# A nanobody interface on a bacterial plasmid stabilization system protein

The surface covered by this nanobody, on a bacterial plasmid stabilization system protein, consists of a β-strand and neighbouring helices, where aromatic and aliphatic side chains lie among charged ones. All structures and binding outcomes described here come from computation, and none has been measured.

Target sequence: MAEFEIFFKESVWKDIKKIPKKDLRKILKKIENLSDEPRPPGCEKLTGQERYRLRQGRYRIVYSIQENELTVWIVKISHRKDIYR

Starting nanobody sequence: DVQLVESGGGLVQPGGSLRLSCAASGFTFDVYYMGWFRQAPGKEREFIGSISWDGSKTFYAVSEKGRFTISRDNSKNTLYLQMNSLRPEDTAVYYCAAALVRTRSDNQRYWGQGTLVTVSS

Structure prediction before any mutation:
Amino acid sequence: MAEFEIFFKESVWKDIKKIPKKDLRKILKKIENLSDEPRPPGCEKLTGQERYRLRQGRYRIVYSIQENELTVWIVKISHRKDIYR
Amino acid sequence: DVQLVESGGGLVQPGGSLRLSCAASGFTFDVYYMGWFRQAPGKEREFIGSISWDGSKTFYAVSEKGRFTISRDNSKNTLYLQMNSLRPEDTAVYYCAAALVRTRSDNQRYWGQGTLVTVSS
């Protein structure tokens, strides 16, 4: 089985500090699963880029896949700006 | 600031036991995988084992089968390595490491400064 190595862009370390521990654990578990399947159900490919997006609760995980290097780069983790009125 | 500070190293006789501790600060300890590595003089740094954020899963290098036990106490932000049946070839600097996910990349980990273990009669 191919296993992808997970890398975090430096800016993501700052994103992570803002996330409550309970949500962070779920986000990190979803990220870790990308090592086995970088395009899981529910991922979206972003237009015009080799970038992908996953949702975990109210958070979005943006990442890229480098097939030749067998690596996944976590680019951004952000809170979904979604107002339900 | 992230800090990992190993302690408990020292001189021990072959066949003896030693318990290493790693005190962690500056990050949310209980969302990190923690691990132990060692480096003997003139050799590459060697993975010993790691433990998941809640302690529910442990992973050991094949070469360390049965002699070493990794544990953590999240209430004290501390990682432990229990080493039994020590041999002269276990002589090395032992390093504590932290990562958000399991990784083979050294640059995706925080590292401690190391503690020296010498096994000699």

Numbering runs sequentially along each chain, without an antibody scheme. Each trial mutates the best nanobody so far, termed the parent sequence, and is judged against it.

## CDR1 and CDR3 across the helical face

Trial 1 makes D30→S in CDR1, where the aspartate forms salt bridges with target K21 and R25. The computed result is weaker binding. Serine offers only a hydrogen bond to K21, probably a poor substitute for pairing with these positive charges.

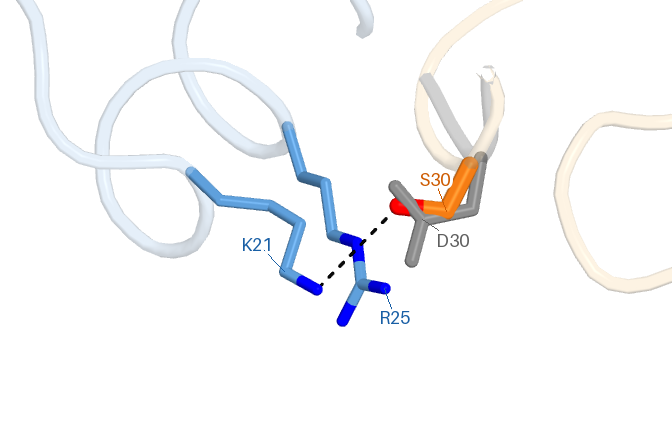
D30→S beside target K21 and R25, with the old side chain gray, the new one orange and target residues blue. Only one of the repeated predictions is pictured each time, with dashes for its possible hydrogen bonds; the discussion ignores those that don't recur across predictions.

Trial 2 combines V31→Y and V101→F. Binder V31 rests against target K21 and L24, and V101, in CDR3, against target I6, F8 and E32. Predicted binding trails that of the parent sequence. The variant cannot be placed reliably, so crowding by the aromatic rings is only a possible explanation.

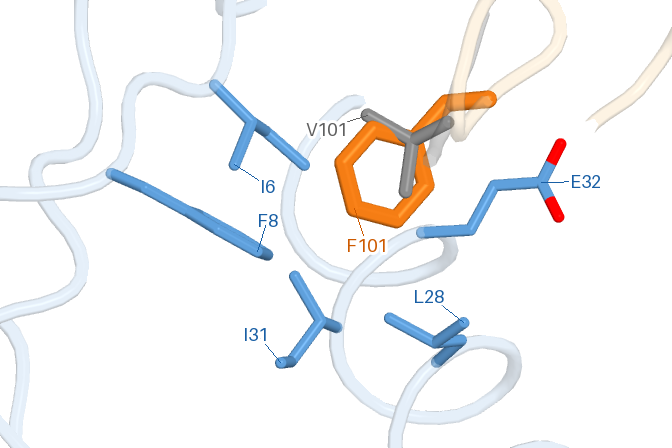
V101→F among target I6, F8, L28, I31 and E32.

Trial 3 pairs L100→Y with Y110→L in CDR3. The original leucine contacts target F8, W13 and L28, and the original tyrosine also meets W13. With these mutations introduced, binding is predicted to suffer. No dependable structure emerges to show which exchange is responsible.

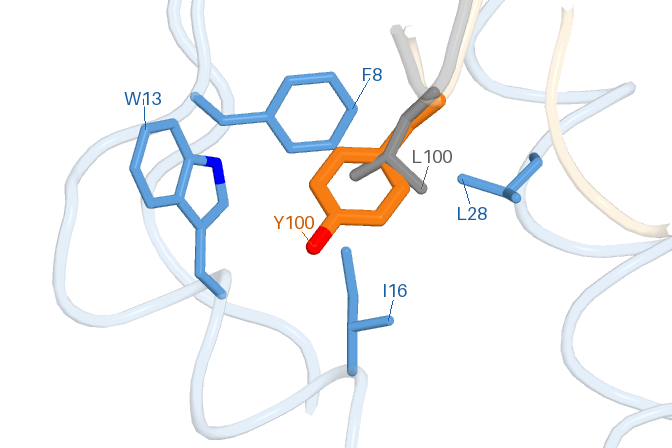
L100→Y beside target F8, W13, I16 and L28.

## Around the basic helix

Trial 4 introduces T28→V and D30→E, at residues that both lie against target K21, with the aspartate also bridging to K21 and R25. The nanobody is expected to bind much as before, and the parent sequence is retained. Valine preserves the K21 contact, and glutamate pairs with K21 alone. Keeping the negative charge may be enough to keep this region working.

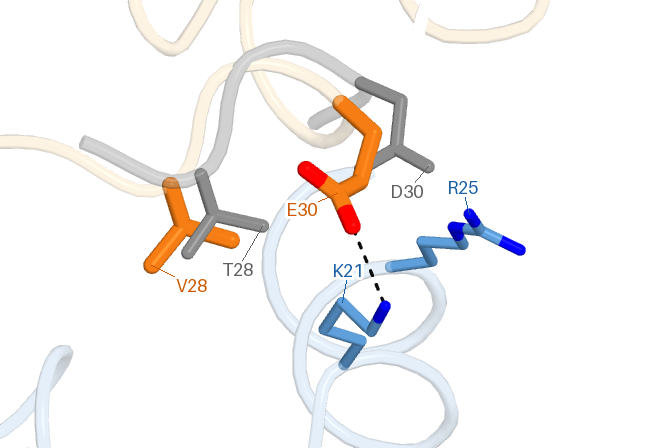
T28→V and D30→E near target K21 and R25.

Trial 5 replaces the same salt-bridging aspartate through D30→A. Following this mutation, the modelled nanobody binds less tightly. Alanine scarcely reaches target K21 and R25, and a new contact between binder V31 and target L28 does not compensate. As with serine, a small neutral residue seems to surrender the charge pairing and offer little in return.

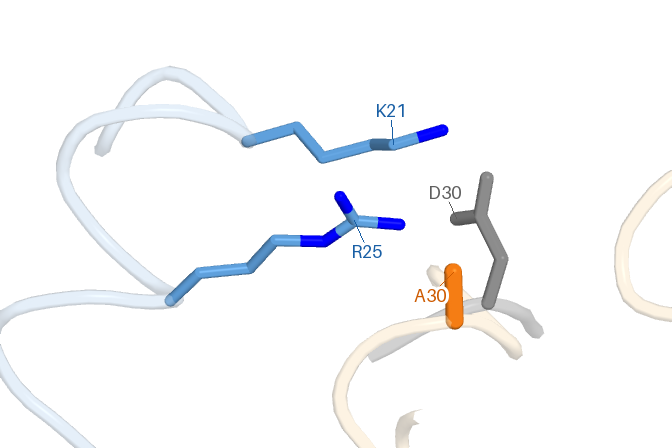
D30→A facing target K21 and R25.

Trial 6 combines D30→Y, again at the salt-bridging position, with Y33→R, at a CDR1 tyrosine that only grazes target E32. The calculation gives weaker binding. Arginine could in principle pair with E32, but the binding geometry is too uncertain to show this or to explain the loss.

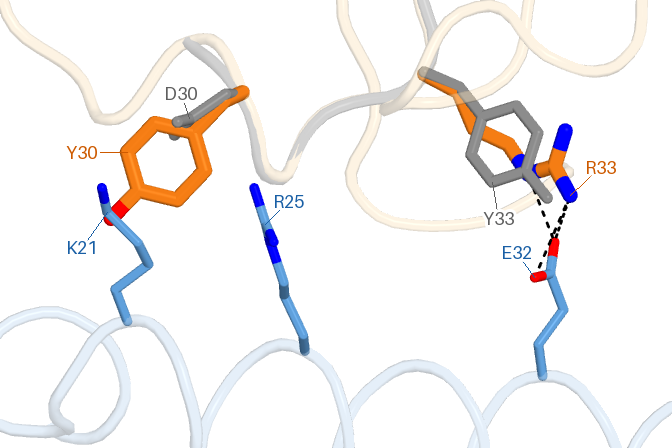
D30→Y and Y33→R with target K21, R25 and E32.

Trial 7 makes W53→E in CDR2 together with L100→V. The tryptophan lies against target R25, and the leucine against target F8, W13 and L28. Predicted binding falls far behind that of the parent sequence, with no trustworthy arrangement of the complex. Both mutations remove nonpolar surface, a plausible cost that cannot be apportioned between them.

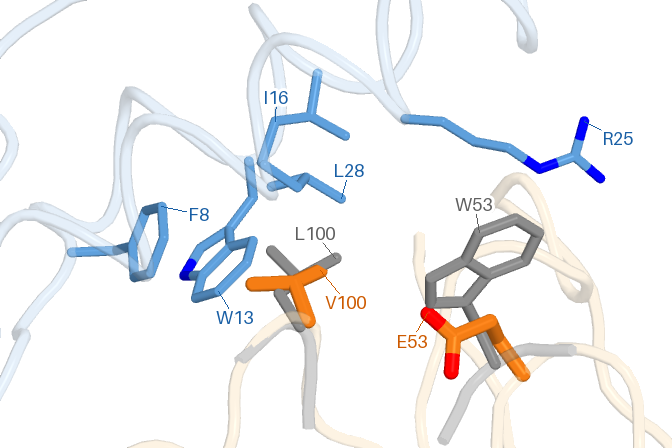
W53→E and L100→V with target F8, W13, R25 and L28.

Trial 8 tests V31→W and V101→N, replacing the valines that touch target K21 and L24, and target I6, F8 and E32, respectively. When both are introduced, the prediction is impaired binding. The new contacts are unresolved; excess bulk at binder position 31 or a polar amide in the largely nonpolar site of position 101 could each contribute.

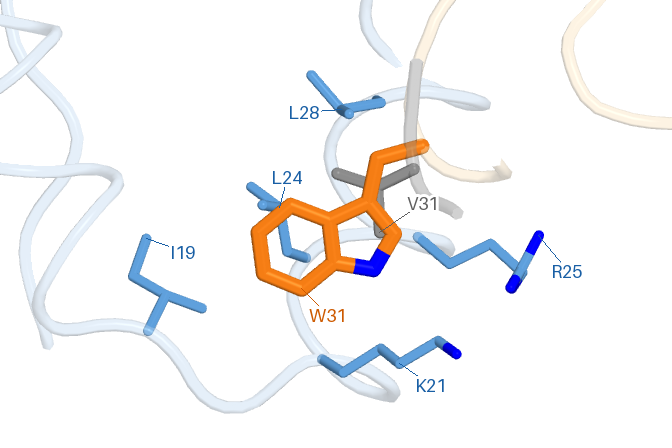
V31→W among target I19, K21, L24, R25 and L28.

## The strand edge and the adjoining helices

Trial 9 makes Q108→S in CDR3. The glutamine lies against target F7 and hydrogen-bonds to the backbone of target F8. The nanobody is now predicted to bind more readily, and this variant becomes the parent sequence. Serine itself makes no lasting contact, but its neighbours do: binder N107 engages target E5 and F7, and binder R109 forms a salt bridge with target E10. Meanwhile, binder R104 and S105 lose backbone hydrogen bonds to E5, and binder Y110 withdraws from target W13. The shorter side chain apparently lets the loop settle differently, so the benefit would be indirect.

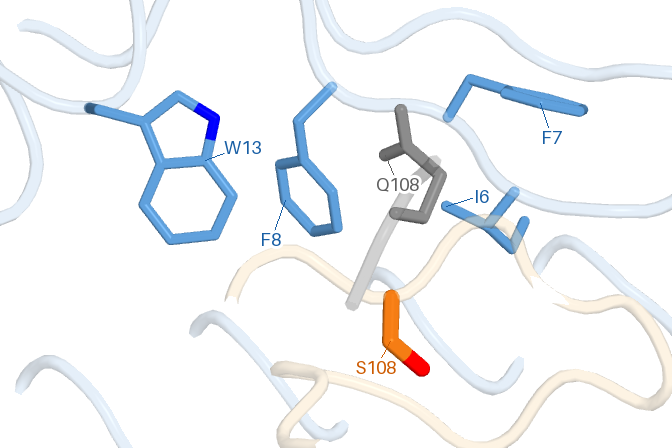
Q108→S beside target I6, F7, F8 and W13.

Trial 10 introduces D30→W. In this parent sequence, the aspartate bridges to target K21 and R25 and has a backbone hydrogen bond with R25. After the mutation, modelled binding is about as tight as before, and the change is not kept. Tryptophan lies against both basic residues, and binder R104 gains a salt bridge with target E3. Broad contact with the long lysine and arginine side chains may replace charge pairing, as serine and alanine cannot.

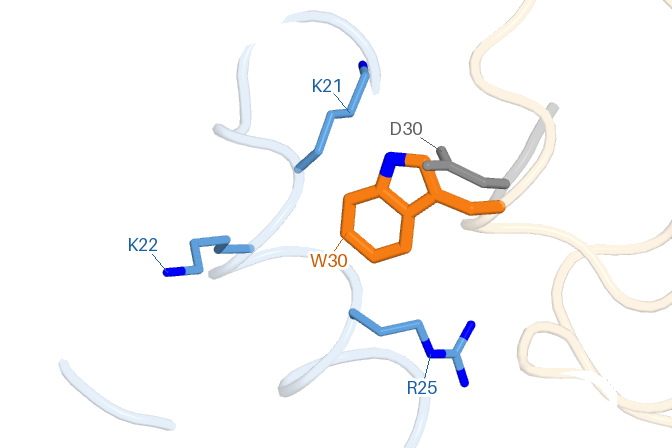
D30→W beside target K21, K22 and R25.

Trial 11 combines V101→A with R109→D. The valine contacts target I6, F8 and E32, while the arginine pairs with target E10 and touches W13. Computed binding is much weaker, and the complex has no well-defined geometry. Alanine may leave a cavity and aspartate may repel E10, although neither effect is isolated.

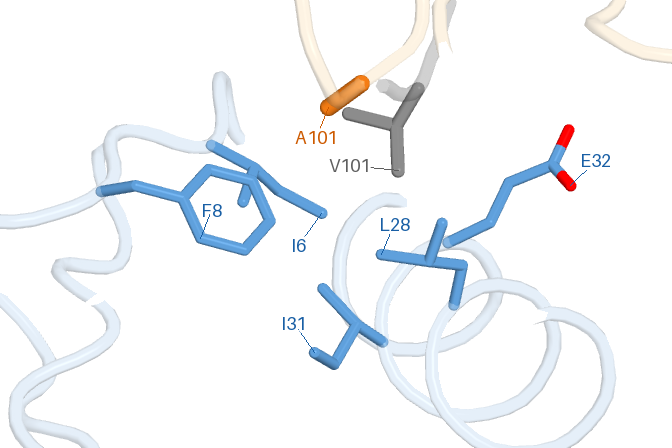
V101→A among target I6, F8, L28, I31 and E32.

Trial 12 joins L100→Y to S105→H. The leucine sits against target F8, W13 and L28, and the serine hydrogen-bonds to target E5. The variant lags far behind the parent sequence in predicted binding. Tyrosine keeps the leucine's partners and adds target I16, while histidine touches E5 without the hydrogen bond, and binder Y32 loses W13. The larger ring may disturb neighbouring packing, but the contacts do not clearly explain so large a loss.

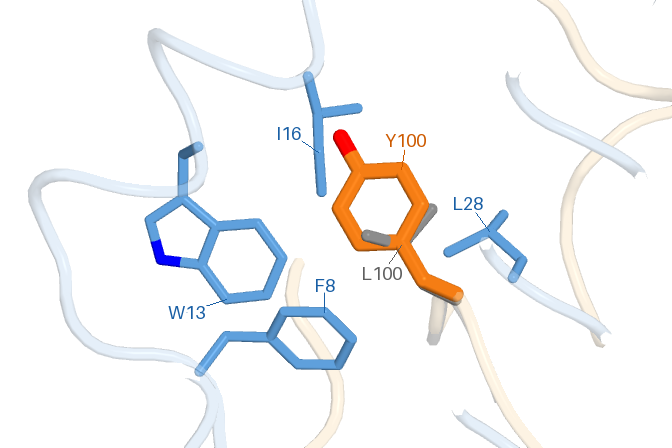
L100→Y among target F8, W13, I16 and L28.

## The helix from target K21 to E32

Trial 13 makes V31→L and R102→P. The valine touches target K21 and L24, whereas the CDR3 arginine hardly meets target E32. With this pair in place, binding is predicted to improve, and both mutations are carried forward. Leucine rests on L24, and proline settles against E32. Proline may stiffen the loop and leucine may fit the helix better, but their contributions cannot be separated.

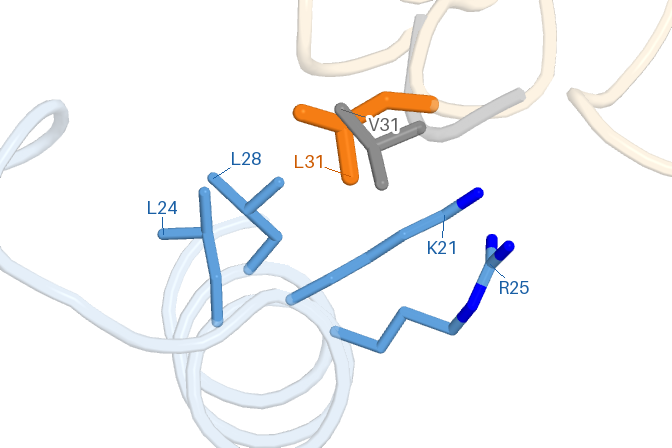
V31→L beside target K21, L24, R25 and L28.

Trial 14 combines D30→Y, W53→E and R109→I. The original residues engage target K21 and R25, target R25, and target E10 and W13, respectively. The nanobody is now expected to bind far less readily. No reliable placement is found, though removing salt bridges at both ends of the interface is a plausible cause.

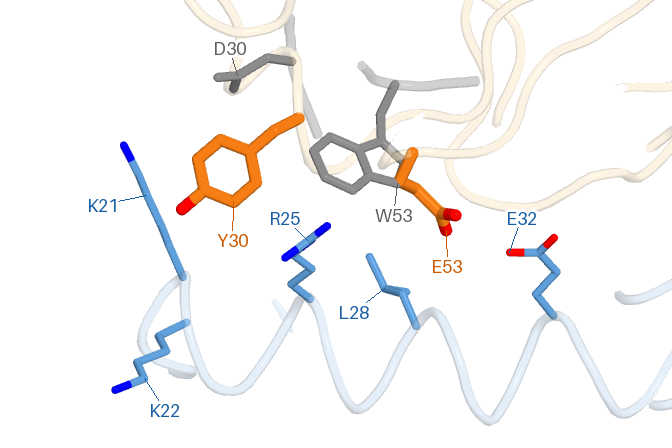
D30→Y and W53→E near target K21, R25 and E32.

Trial 15 introduces D30→W, Y33→A and W53→D. Beforehand, binder D30 pairs with target K21 and R25, binder Y33 touches and hydrogen-bonds to target E32, and binder W53 lies on R25. Following these mutations, the modelled nanobody binds more tightly and becomes the parent sequence.

Binder W30 now covers K21 and R25, D53 bridges to target R25 and K29, and the unchanged binder D54 also pairs with R25. The alanine has no stable partner, and binder S105 and N107 lose hydrogen bonds to target E5. In effect, the aromatic and acidic groups trade loops, which may match the basic helix better, although no single mutation can take the credit.

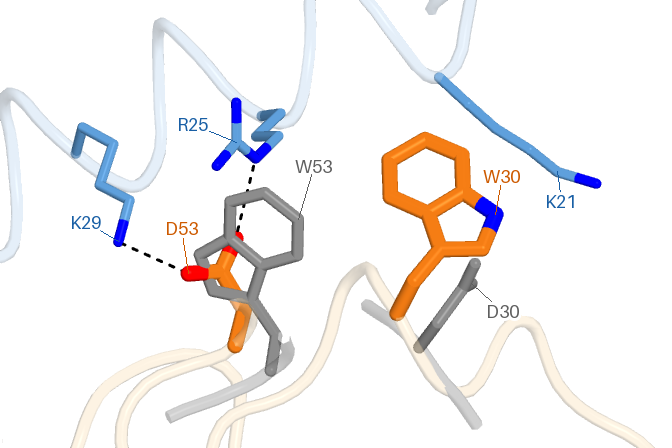
D30→W and W53→D with target K21, R25 and K29.

## The hydrophobic centre and its charged rim

Trial 16 pairs L100→K with Y110→M. The leucine now contacts target F8, W13, I16 and L28, while the tyrosine only brushes W13. The calculation yields much weaker binding and no dependable complex. Burying a lysine charge among nonpolar residues is a likely penalty, though the methionine may contribute.

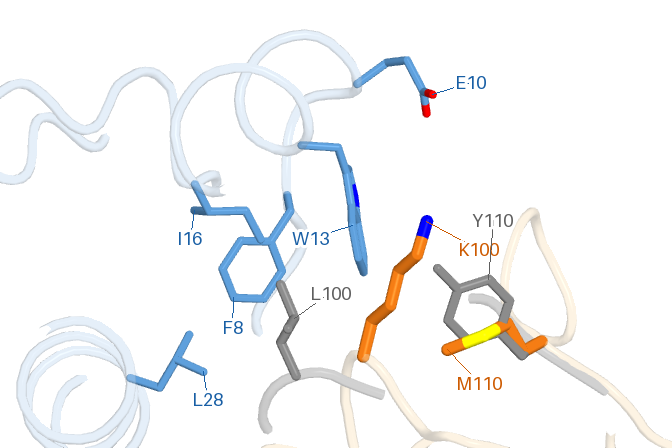
L100→K and Y110→M, superimposed on the parent sequence's pose, near target F8, E10, W13, I16 and L28.

Trial 17 changes only that leucine, through L100→F, within the same hydrophobic cluster. Predicted binding falls well short of that of the parent sequence, a large loss. Phenylalanine reaches the same target residues, but binder Y32 loses target W13 and binder D54 loses its salt bridge to target R25. Hydrophobicity alone appears insufficient: a rigid, flat ring may hold the surrounding loops out of position where branched leucine fits.

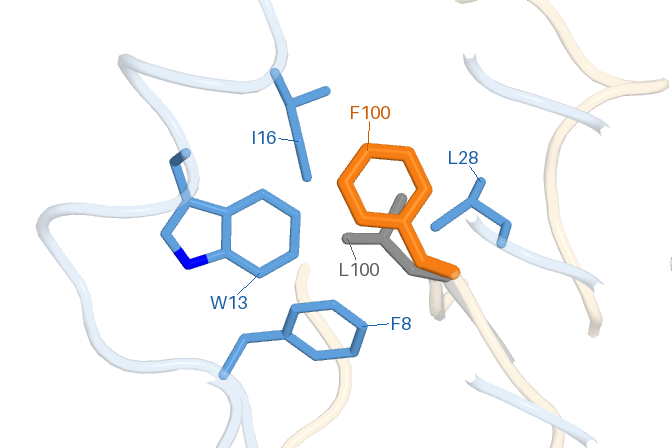
L100→F among target F8, W13, I16 and L28.

Trial 18 makes W30→D, D53→W and P102→N. The tryptophan covers target K21 and R25, the aspartate pairs with target R25 and K29, and the proline touches target E32. If all three are introduced, binding is predicted to be severely impaired. Binder D30 regains its salt bridges and W53 its R25 contact, but the CDR2 salt bridges disappear and asparagine barely reaches E32. This is consistent with a preference for acid in CDR2, although the loss of proline may also matter.

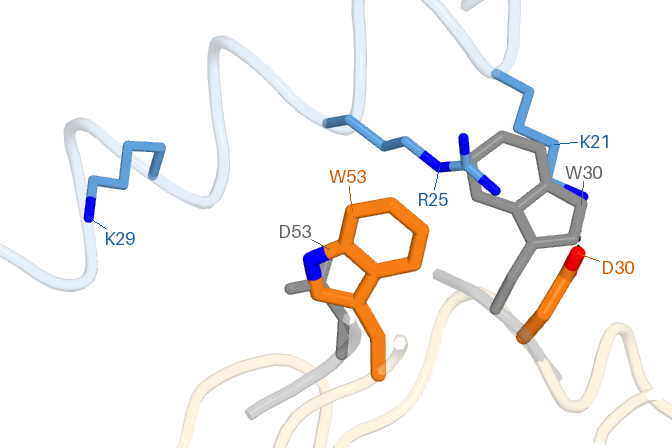
W30→D and D53→W with target K21, R25 and K29.

## What the target asks of a binder

The best design is that of trial 15, which carries D30→W, V31→L, Y33→A, W53→D, R102→P and Q108→S. It is predicted to bind far better than the starting nanobody, through a confidently modelled interface.

Final nanobody sequence: DVQLVESGGGLVQPGGSLRLSCAASGFTFWLYAMGWFRQAPGKEREFIGSISDDGSKTFYAVSEKGRFTISRDNSKNTLYLQMNSLRPEDTAVYYCAAALVPTRSDNSRYWGQGTLVTVSS

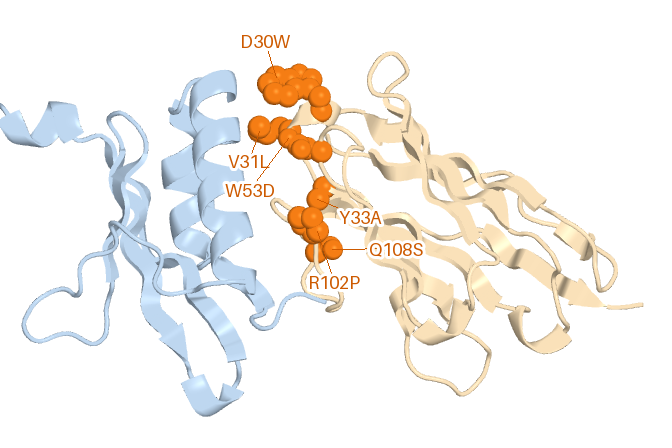
The whole final complex, with the target pale blue, the binder pale orange and side chains that differ from the start as orange spheres.

At the centre, the predictions favor branched aliphatic residues: binder L100 against target F8, W13, I16 and L28, and binder V101 against target I6, F8 and E32. Beside these, binder L31 and P102, adopted together, lie against the helix, and binder Y32 meets target W13.

Along the basic stretch of target K21, R25 and K29, they favor a combination of broad packing and negative charge, supplied by binder W30, D53 and D54. On the opposite side, they favor a small serine at binder position 108, with binder N107 on target F7, binder R109 paired with target E10, and binder T103 and R104 making polar contacts with target E5.

The predictions argue most directly against small neutral residues at binder position 30 and phenylalanine at 100. Every other replacement of L100, V101 or R109 also accompanies weaker predicted binding, so these residues are best preserved, with the caution that each of those replacements comes alongside another mutation.